# Mutating a nanobody against a C-C motif chemokine 17-like protein

The nanobody covered a patch of loop and helix on its target, the C-C motif chemokine 17-like protein from Unidentata. A loop bearing a leucine and two prolines ran through this patch, and arginines and lysines surrounded it with positive charge. All structures and binding outcomes described here were computed, with none measured in a laboratory.

Target sequence: MASLKTTLLMALILAVFYQQIEATCVTCPKECCFDVKKGLPIPRRNLDFYYKTSSECHLKAVVLVNKKGIPICANPQMSWVKKAMTVLPHKMNSS

Starting nanobody: QVQLQESGGGLVQAGGSLRLTCALSERNYRIYAVGWFRQPPGKEREFVASLDVGDGDTHYTDSVKGRFTISRDNAENTLYLQMNSLKTEDTAVYYCAATASPRDSGDLYIEYWGQGTQVTVSS

Computed backbone of the complex, before any changes:
Amino acid sequence: MASLKTTLLMALILAVFYQQIEATCVTCPKECCFDVKKGLPIPRRNLDFYYKTSSECHLKAVVLVNKKGIPICANPQMSWVKKAMTVLPHKMNSS
Amino acid sequence: QVQLQESGGGLVQAGGSLRLTCALSERNYRIYAVGWFRQPPGKEREFVASLDVGDGDTHYTDSVKGRFTISRDNAENTLYLQMNSLKTEDTAVYYCAATASPRDSGDLYIEYWGQGTQVTVSS
Repeated sequence: MASLKTTLLMALILAVFYQQIEATCVTCPKECCFDVKKGLPIPRRNLDFYYKTSSECHLKAVVLVNKKGIPICANPQMSWVKKAMTVLPHKMNSS
Repeated sequence: QVQLQESGGGLVQAGGSLRLTCALSERNYRIYAVGWFRQPPGKEREFVASLDVGDGDTHYTDSVKGRFTISRDNAENTLYLQMNSLKTEDTAVYYCAATASPRDSGDLYIEYWGQGTQVTVSS
């Protein structure tokens, strides 16, 4: 006999795990960068937020999201990228 | 469109100075950033310096900080790179670049490049 309390507890546990998985970007498309921006720095006023690519990715990159919502892969060792990360909100990669 | 033309390259002894010039022309584009890159012999093109057109913020690669200065003359639509205390490792083809978009589109930022000018630093 499955109780209603057991079913609700399982649903809450699954909801917490699902929320945690989304916060870690389990379902995020293109969570790895395969190259980084080679050109000029993007003005910080044109950027909205950033997130880091998964530690499982071969290329360790930062994604800068511009004001139009476009993700741009960037090299975190570049001084302009480091400076952008000090002033932009850091967000978990989630939908 | 945006067109870029570099000049001012040449041969210089180590410790010397050069000033590179980049003439920019554009029609119906907004320029967001300008800068300089270089390609040393046998290496990939690398970032040197940039200037934000809106607020004047500058960025330099570590190896040129304190020696190179980027500047812009808005009246002449000209970008400069003053290179002081030159070293043999500064030998490269230097390119100017600009990030722009058409004024009425909303497209992604497009990068435009000059054809390059050779700088050779002899020991």

Residues are numbered sequentially along each chain, without an antibody numbering scheme. At the start, binder residues A33, F37 and A97 lay against target L40, while binder F47, S50 and H59 met target P41. In CDR2, the second of the binder's three variable loops, D52 and D55 formed salt bridges with target R45, and D57 with target R44 and K83.

## L108T

In comparison to the running best, initially the starting design, the binder carrying L108T showed essentially no change in predicted affinity. This CDR3 leucine only grazed target I70, as did the smaller, more polar threonine, so there was probably little packing to lose. Leucine was retained.

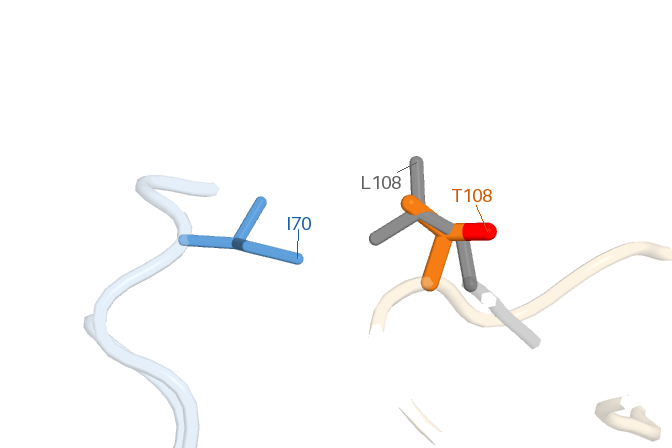
L108T is shown with target I70, with the old side chain in gray, the new one in orange and the target residue in blue. Each close-up shows one of several predicted models, with close polar atoms joined by dashes; the description keeps to bonds found in a majority of the models.

## G54R

Benchmarked against the running best, the G54R variant ranked about equally for predicted binding. The CDR2 glycine had hardly reached target R45, whereas arginine lay against it. Repulsion between the two positive charges may have offset the added contact, and the mutation was not kept.

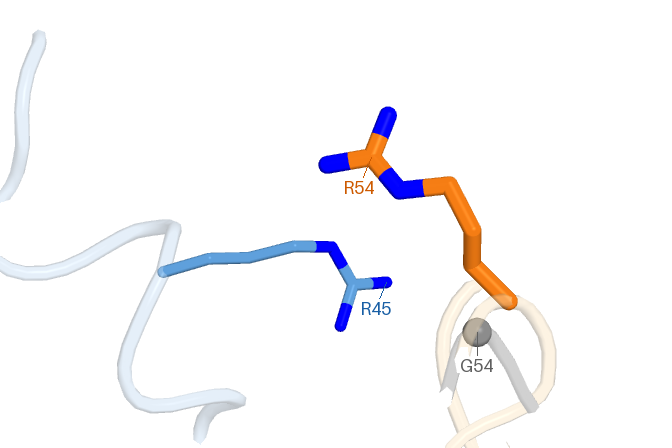
G54R is shown with target R45.

## D52Y+D57L

With D52Y+D57L, predicted binding went down. Neither tyrosine nor leucine carries the charge that had paired binder D52 with target R45 and binder D57 with target R44 and K83. Losing these CDR2 salt bridges was a plausible cause, but the variant could not be placed reliably on the target, and the two effects could not be separated. Both aspartates stayed.

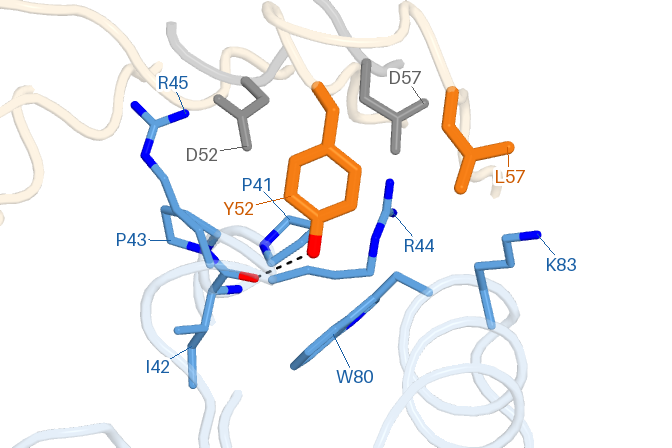
D52Y+D57L is shown with target P41, I42, P43, R44, R45, W80 and K83.

## G35H

G35H in the binder was expected to lower affinity for the target. This CDR1 glycine made only marginal contact with target L40. A histidine ring may have crowded the site or disturbed the nanobody's local shape, although the modelled complex was too uncertain to tell. The mutation was rejected.

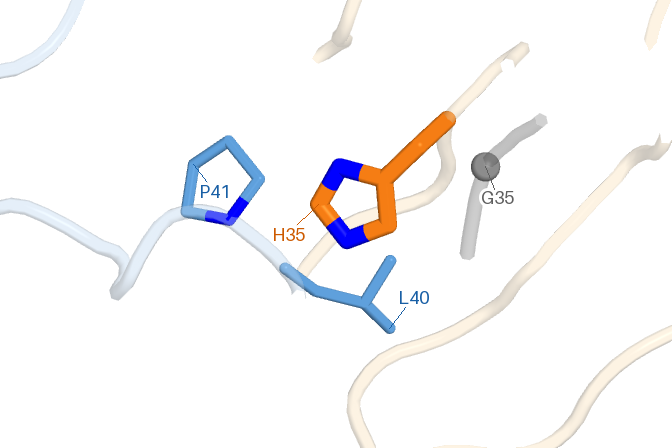
G35H is shown with target L40 and P41.

## G35Y

The binder carrying G35Y showed a loss of predicted affinity relative to the running best. An aromatic ring can pack well against leucine, yet placing tyrosine near target L40 gave no dependable binding geometry. As with histidine, the site may have lacked room, and glycine remained.

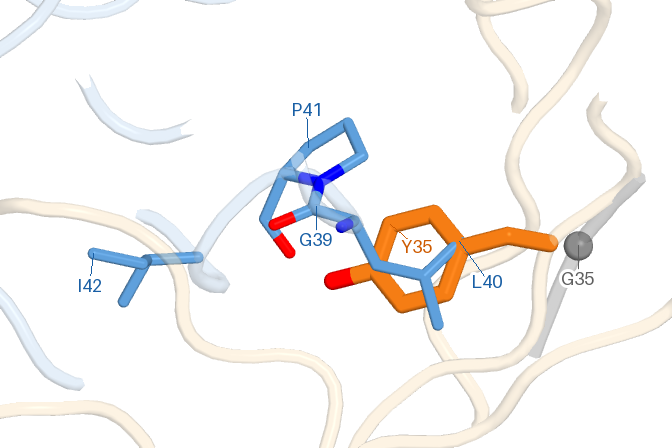
G35Y is laid onto the earlier design's pose beside target G39, L40, P41 and I42.

## G54W

The G54W variant ranked about level with the running best for predicted binding. Tryptophan rested against target R45, which glycine had only brushed, but neighbouring binder D55 lost its salt bridge to that arginine. The two changes may have cancelled out, and the variant was set aside.

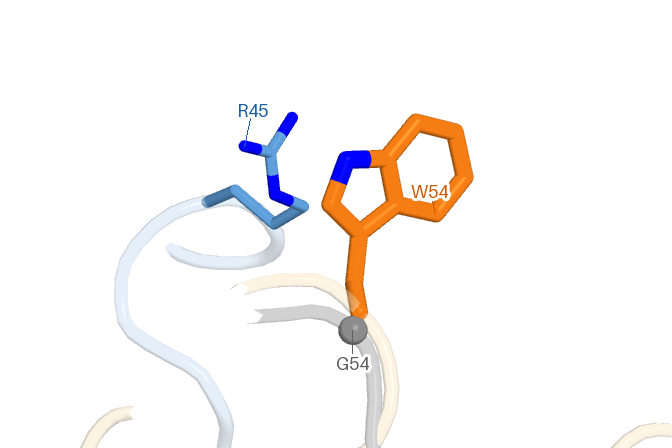
G54W is shown with target R45.

## A33L

With A33L, predicted binding stayed roughly where it was. In CDR1, alanine had contacted target L40, whereas leucine met target P41 and P43. Binder D52 also lost its packing on target P43, and binder D55 its bridge to target R45. The extra bulk apparently rearranged contacts without a net benefit and was not kept.

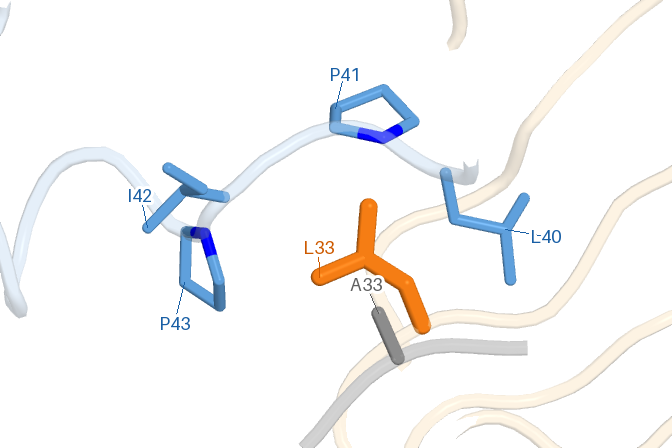
A33L is shown with target L40, P41, I42 and P43.

## Y109P

Y109P in the binder was expected to raise affinity for the target. The CDR3 tyrosine had packed against target N46 and hydrogen-bonded to it, while proline made no consistent target contact. However, binder T99 now met target L40, and binder L108 met target K68. Proline restricts the backbone, so it may have helped by shaping CDR3 to bring other residues into play. This variant became the running best.

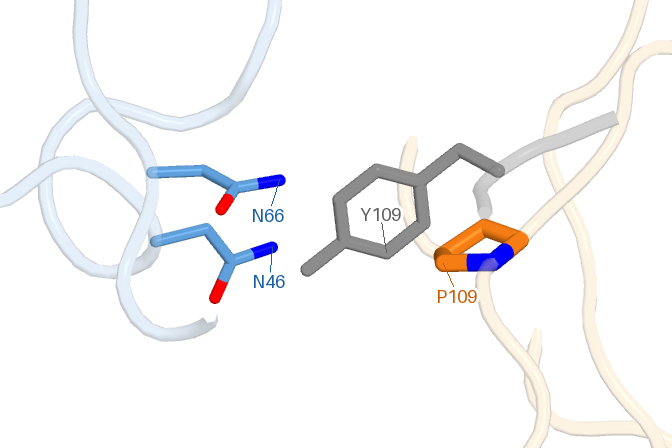
Y109P is shown with target N46 and N66.

## G35S

In comparison to the running best, the binder carrying G35S showed a large loss of predicted affinity. No reliable arrangement on the target emerged, so contacts could not explain the drop. Since even small serine fared poorly near target L40, the position may require the absence of a side chain, or a backbone shape that glycine adopts most easily. Glycine was kept.

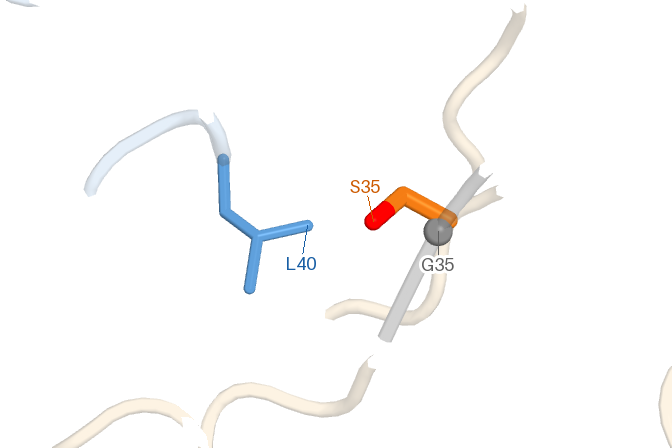
G35S is shown with target L40.

## Y32D

Benchmarked against the running best, the Y32D variant ranked higher for predicted binding. The CDR1 tyrosine had only skimmed target P43, R45 and N46. Aspartate made a backbone hydrogen bond with target R45 and another hydrogen bond with target N46, and its charge probably suited this basic region. Elsewhere, binder L108 gained contact with target N46 and N66, while binder H59 left target P41. Y32D joined Y109P in the running best.

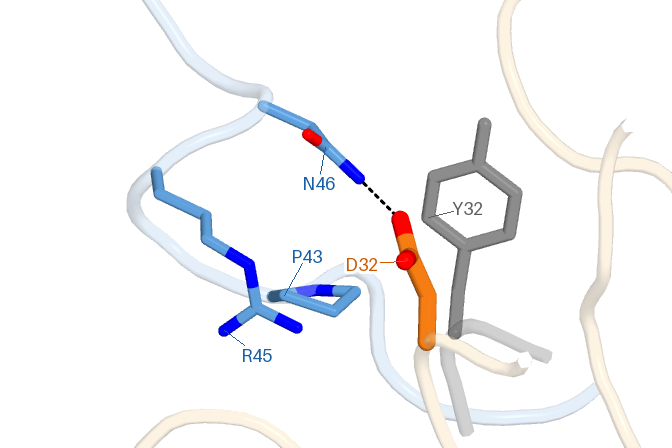
Y32D is shown with target P43, R45 and N46.

## D52N+T99N

With D52N+T99N, predicted binding fell sharply. Binder N52, shaped like aspartate but neutral, still lay against target P43 but lost the salt bridge to target R45. In CDR3, N99 kept little of threonine's contact with target L40. Binder D32 also lost its bond to target R45, and binder L108 its contact with target N46. Either mutation could have contributed, and neither was kept.

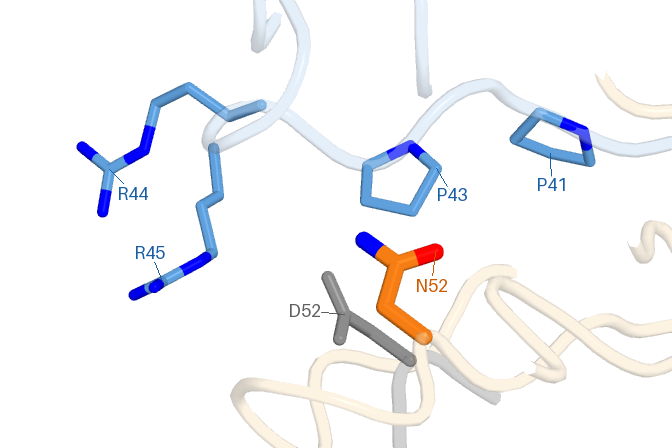
D52N is shown with target P41, P43, R44 and R45.

## A33M+E111D

A33M+E111D in the binder was expected to raise affinity. Binder A33 by then rested only on target P43, whereas flexible, nonpolar methionine spanned target L40, P41 and P43. In CDR3, the shorter D111 preserved the hydrogen bond to the backbone of target L40 but gave up glutamate's salt bridge to target K37 and packing on target G39. Binder D32 lost its hydrogen bonds to the target, and binder D52 its contact with target P43.

Broader coverage of the nonpolar loop may have outweighed these losses, although neither mutation was tested alone. Both were carried forward.

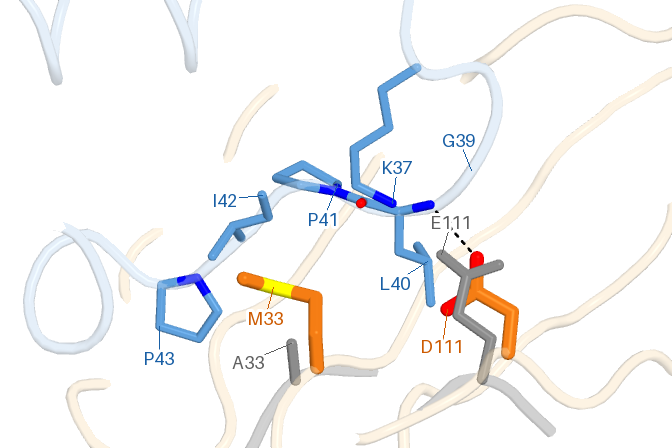
A33M+E111D is shown with target K37, G39, L40, P41, I42 and P43.

## D52A

The binder carrying D52A showed a loss of predicted affinity relative to the running best. Alanine removed the salt bridge to target R45 and made no lasting contact of its own. Binder V53 and D55 gained a backbone hydrogen bond and a salt bridge, respectively, to that arginine, while binder F47 lost contact with target M78. This single mutation suggested that neighbours could not fully replace D52, which was retained.

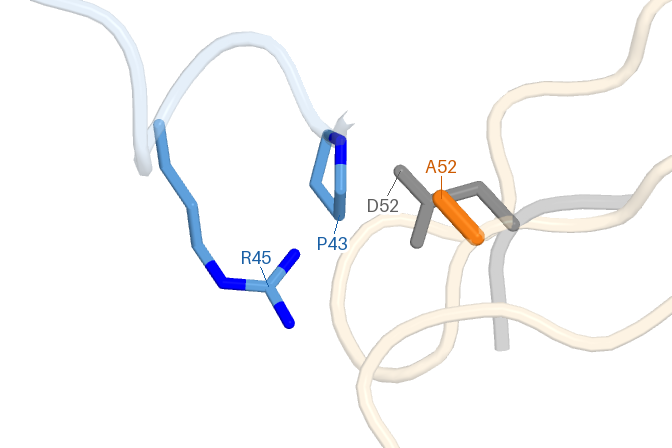
D52A is shown with target P43 and R45.

## D57K

The D57K variant ranked lower than the running best for predicted binding. Aspartate had paired with target R44 and K83, but lysine found no stable partner, probably because it shared their positive charge. Binder D111 gained a salt bridge to target K37, which apparently did not compensate. The mutation was discarded.

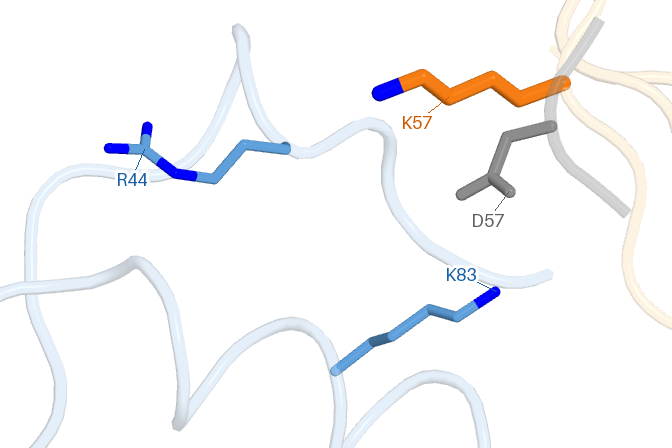
D57K is shown with target R44 and K83.

## V34M+D111M

With V34M+D111M, predicted binding held about steady. In CDR1, both valine and methionine at position 34 scarcely reached target L40. Binder M111 exchanged the hydrogen bond to the target backbone for packing on target G39 and L40, and binder T99 gained contact with that leucine. Nonpolar contact may have made up for the lost bond, but the pair was not adopted.

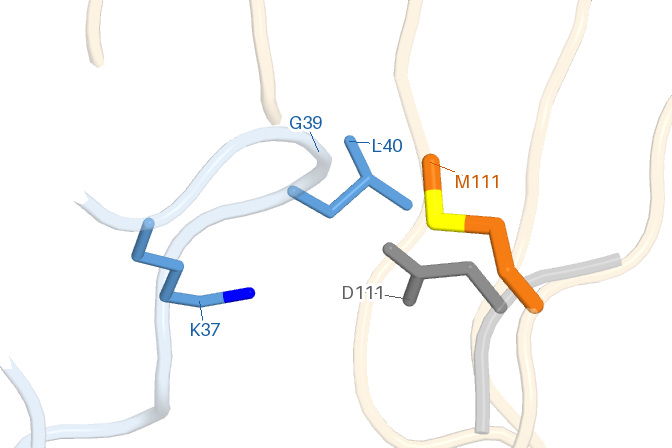
D111M is shown with target K37, G39 and L40.

## D57E

D57E in the binder was expected to raise affinity for the target. Glutamate kept the negative charge and the salt bridge to target R44 but lost the bridge to target K83. The contacts alone did not explain the gain, though the longer side chain may have reached the arginine with better geometry. The mutation was kept.

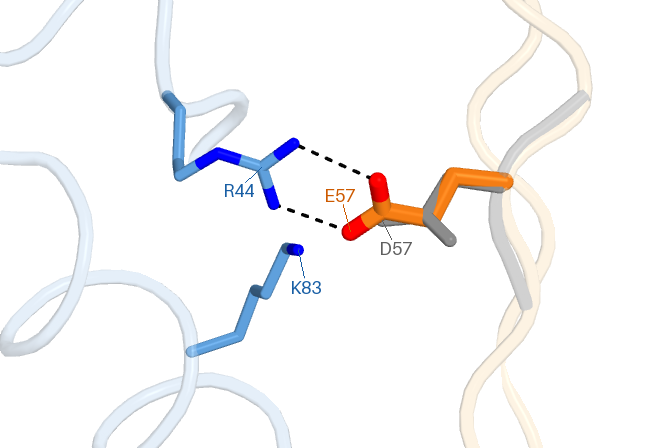
D57E is shown with target R44 and K83.

## Y32D+A33M+D57E+Y109P+E111D

The best design overall combined these mutations. It ranked far above the starting nanobody for predicted binding, and its interface was modelled with confidence.

Final nanobody: QVQLQESGGGLVQAGGSLRLTCALSERNYRIDMVGWFRQPPGKEREFVASLDVGDGETHYTDSVKGRFTISRDNAENTLYLQMNSLKTEDTAVYYCAATASPRDSGDLPIDYWGQGTQVTVSS

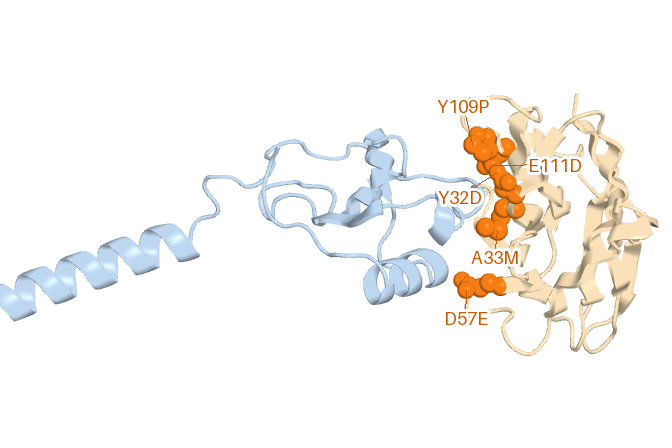
The final complex is shown with the target in pale blue, the binder in pale orange and the side chains that differ from the start as orange spheres.

The predictions favored a binder that covered the target's L40, P41 and P43 with largely nonpolar side chains, supplied by binder M33, F37, F47 and A97 alongside S50. Beside this core, they favored acids, with binder D52 facing target R45 and binder E57 facing target R44. Binder H59 engaged target S79, W80 and K83, while binder G106 and L108 met target K68 and I70, respectively.

Proline at binder position 109 and aspartate at 32 were also favored, although neither ended as a principal contact. Binder position 111 appeared to accept either hydrogen bonding or packing at target L40, and the substitutions tried at binder positions 54 and 108 made little difference. The predictions argued against replacing binder G35, even with a small residue, and against giving up the negative charge at binder position 52 or 57.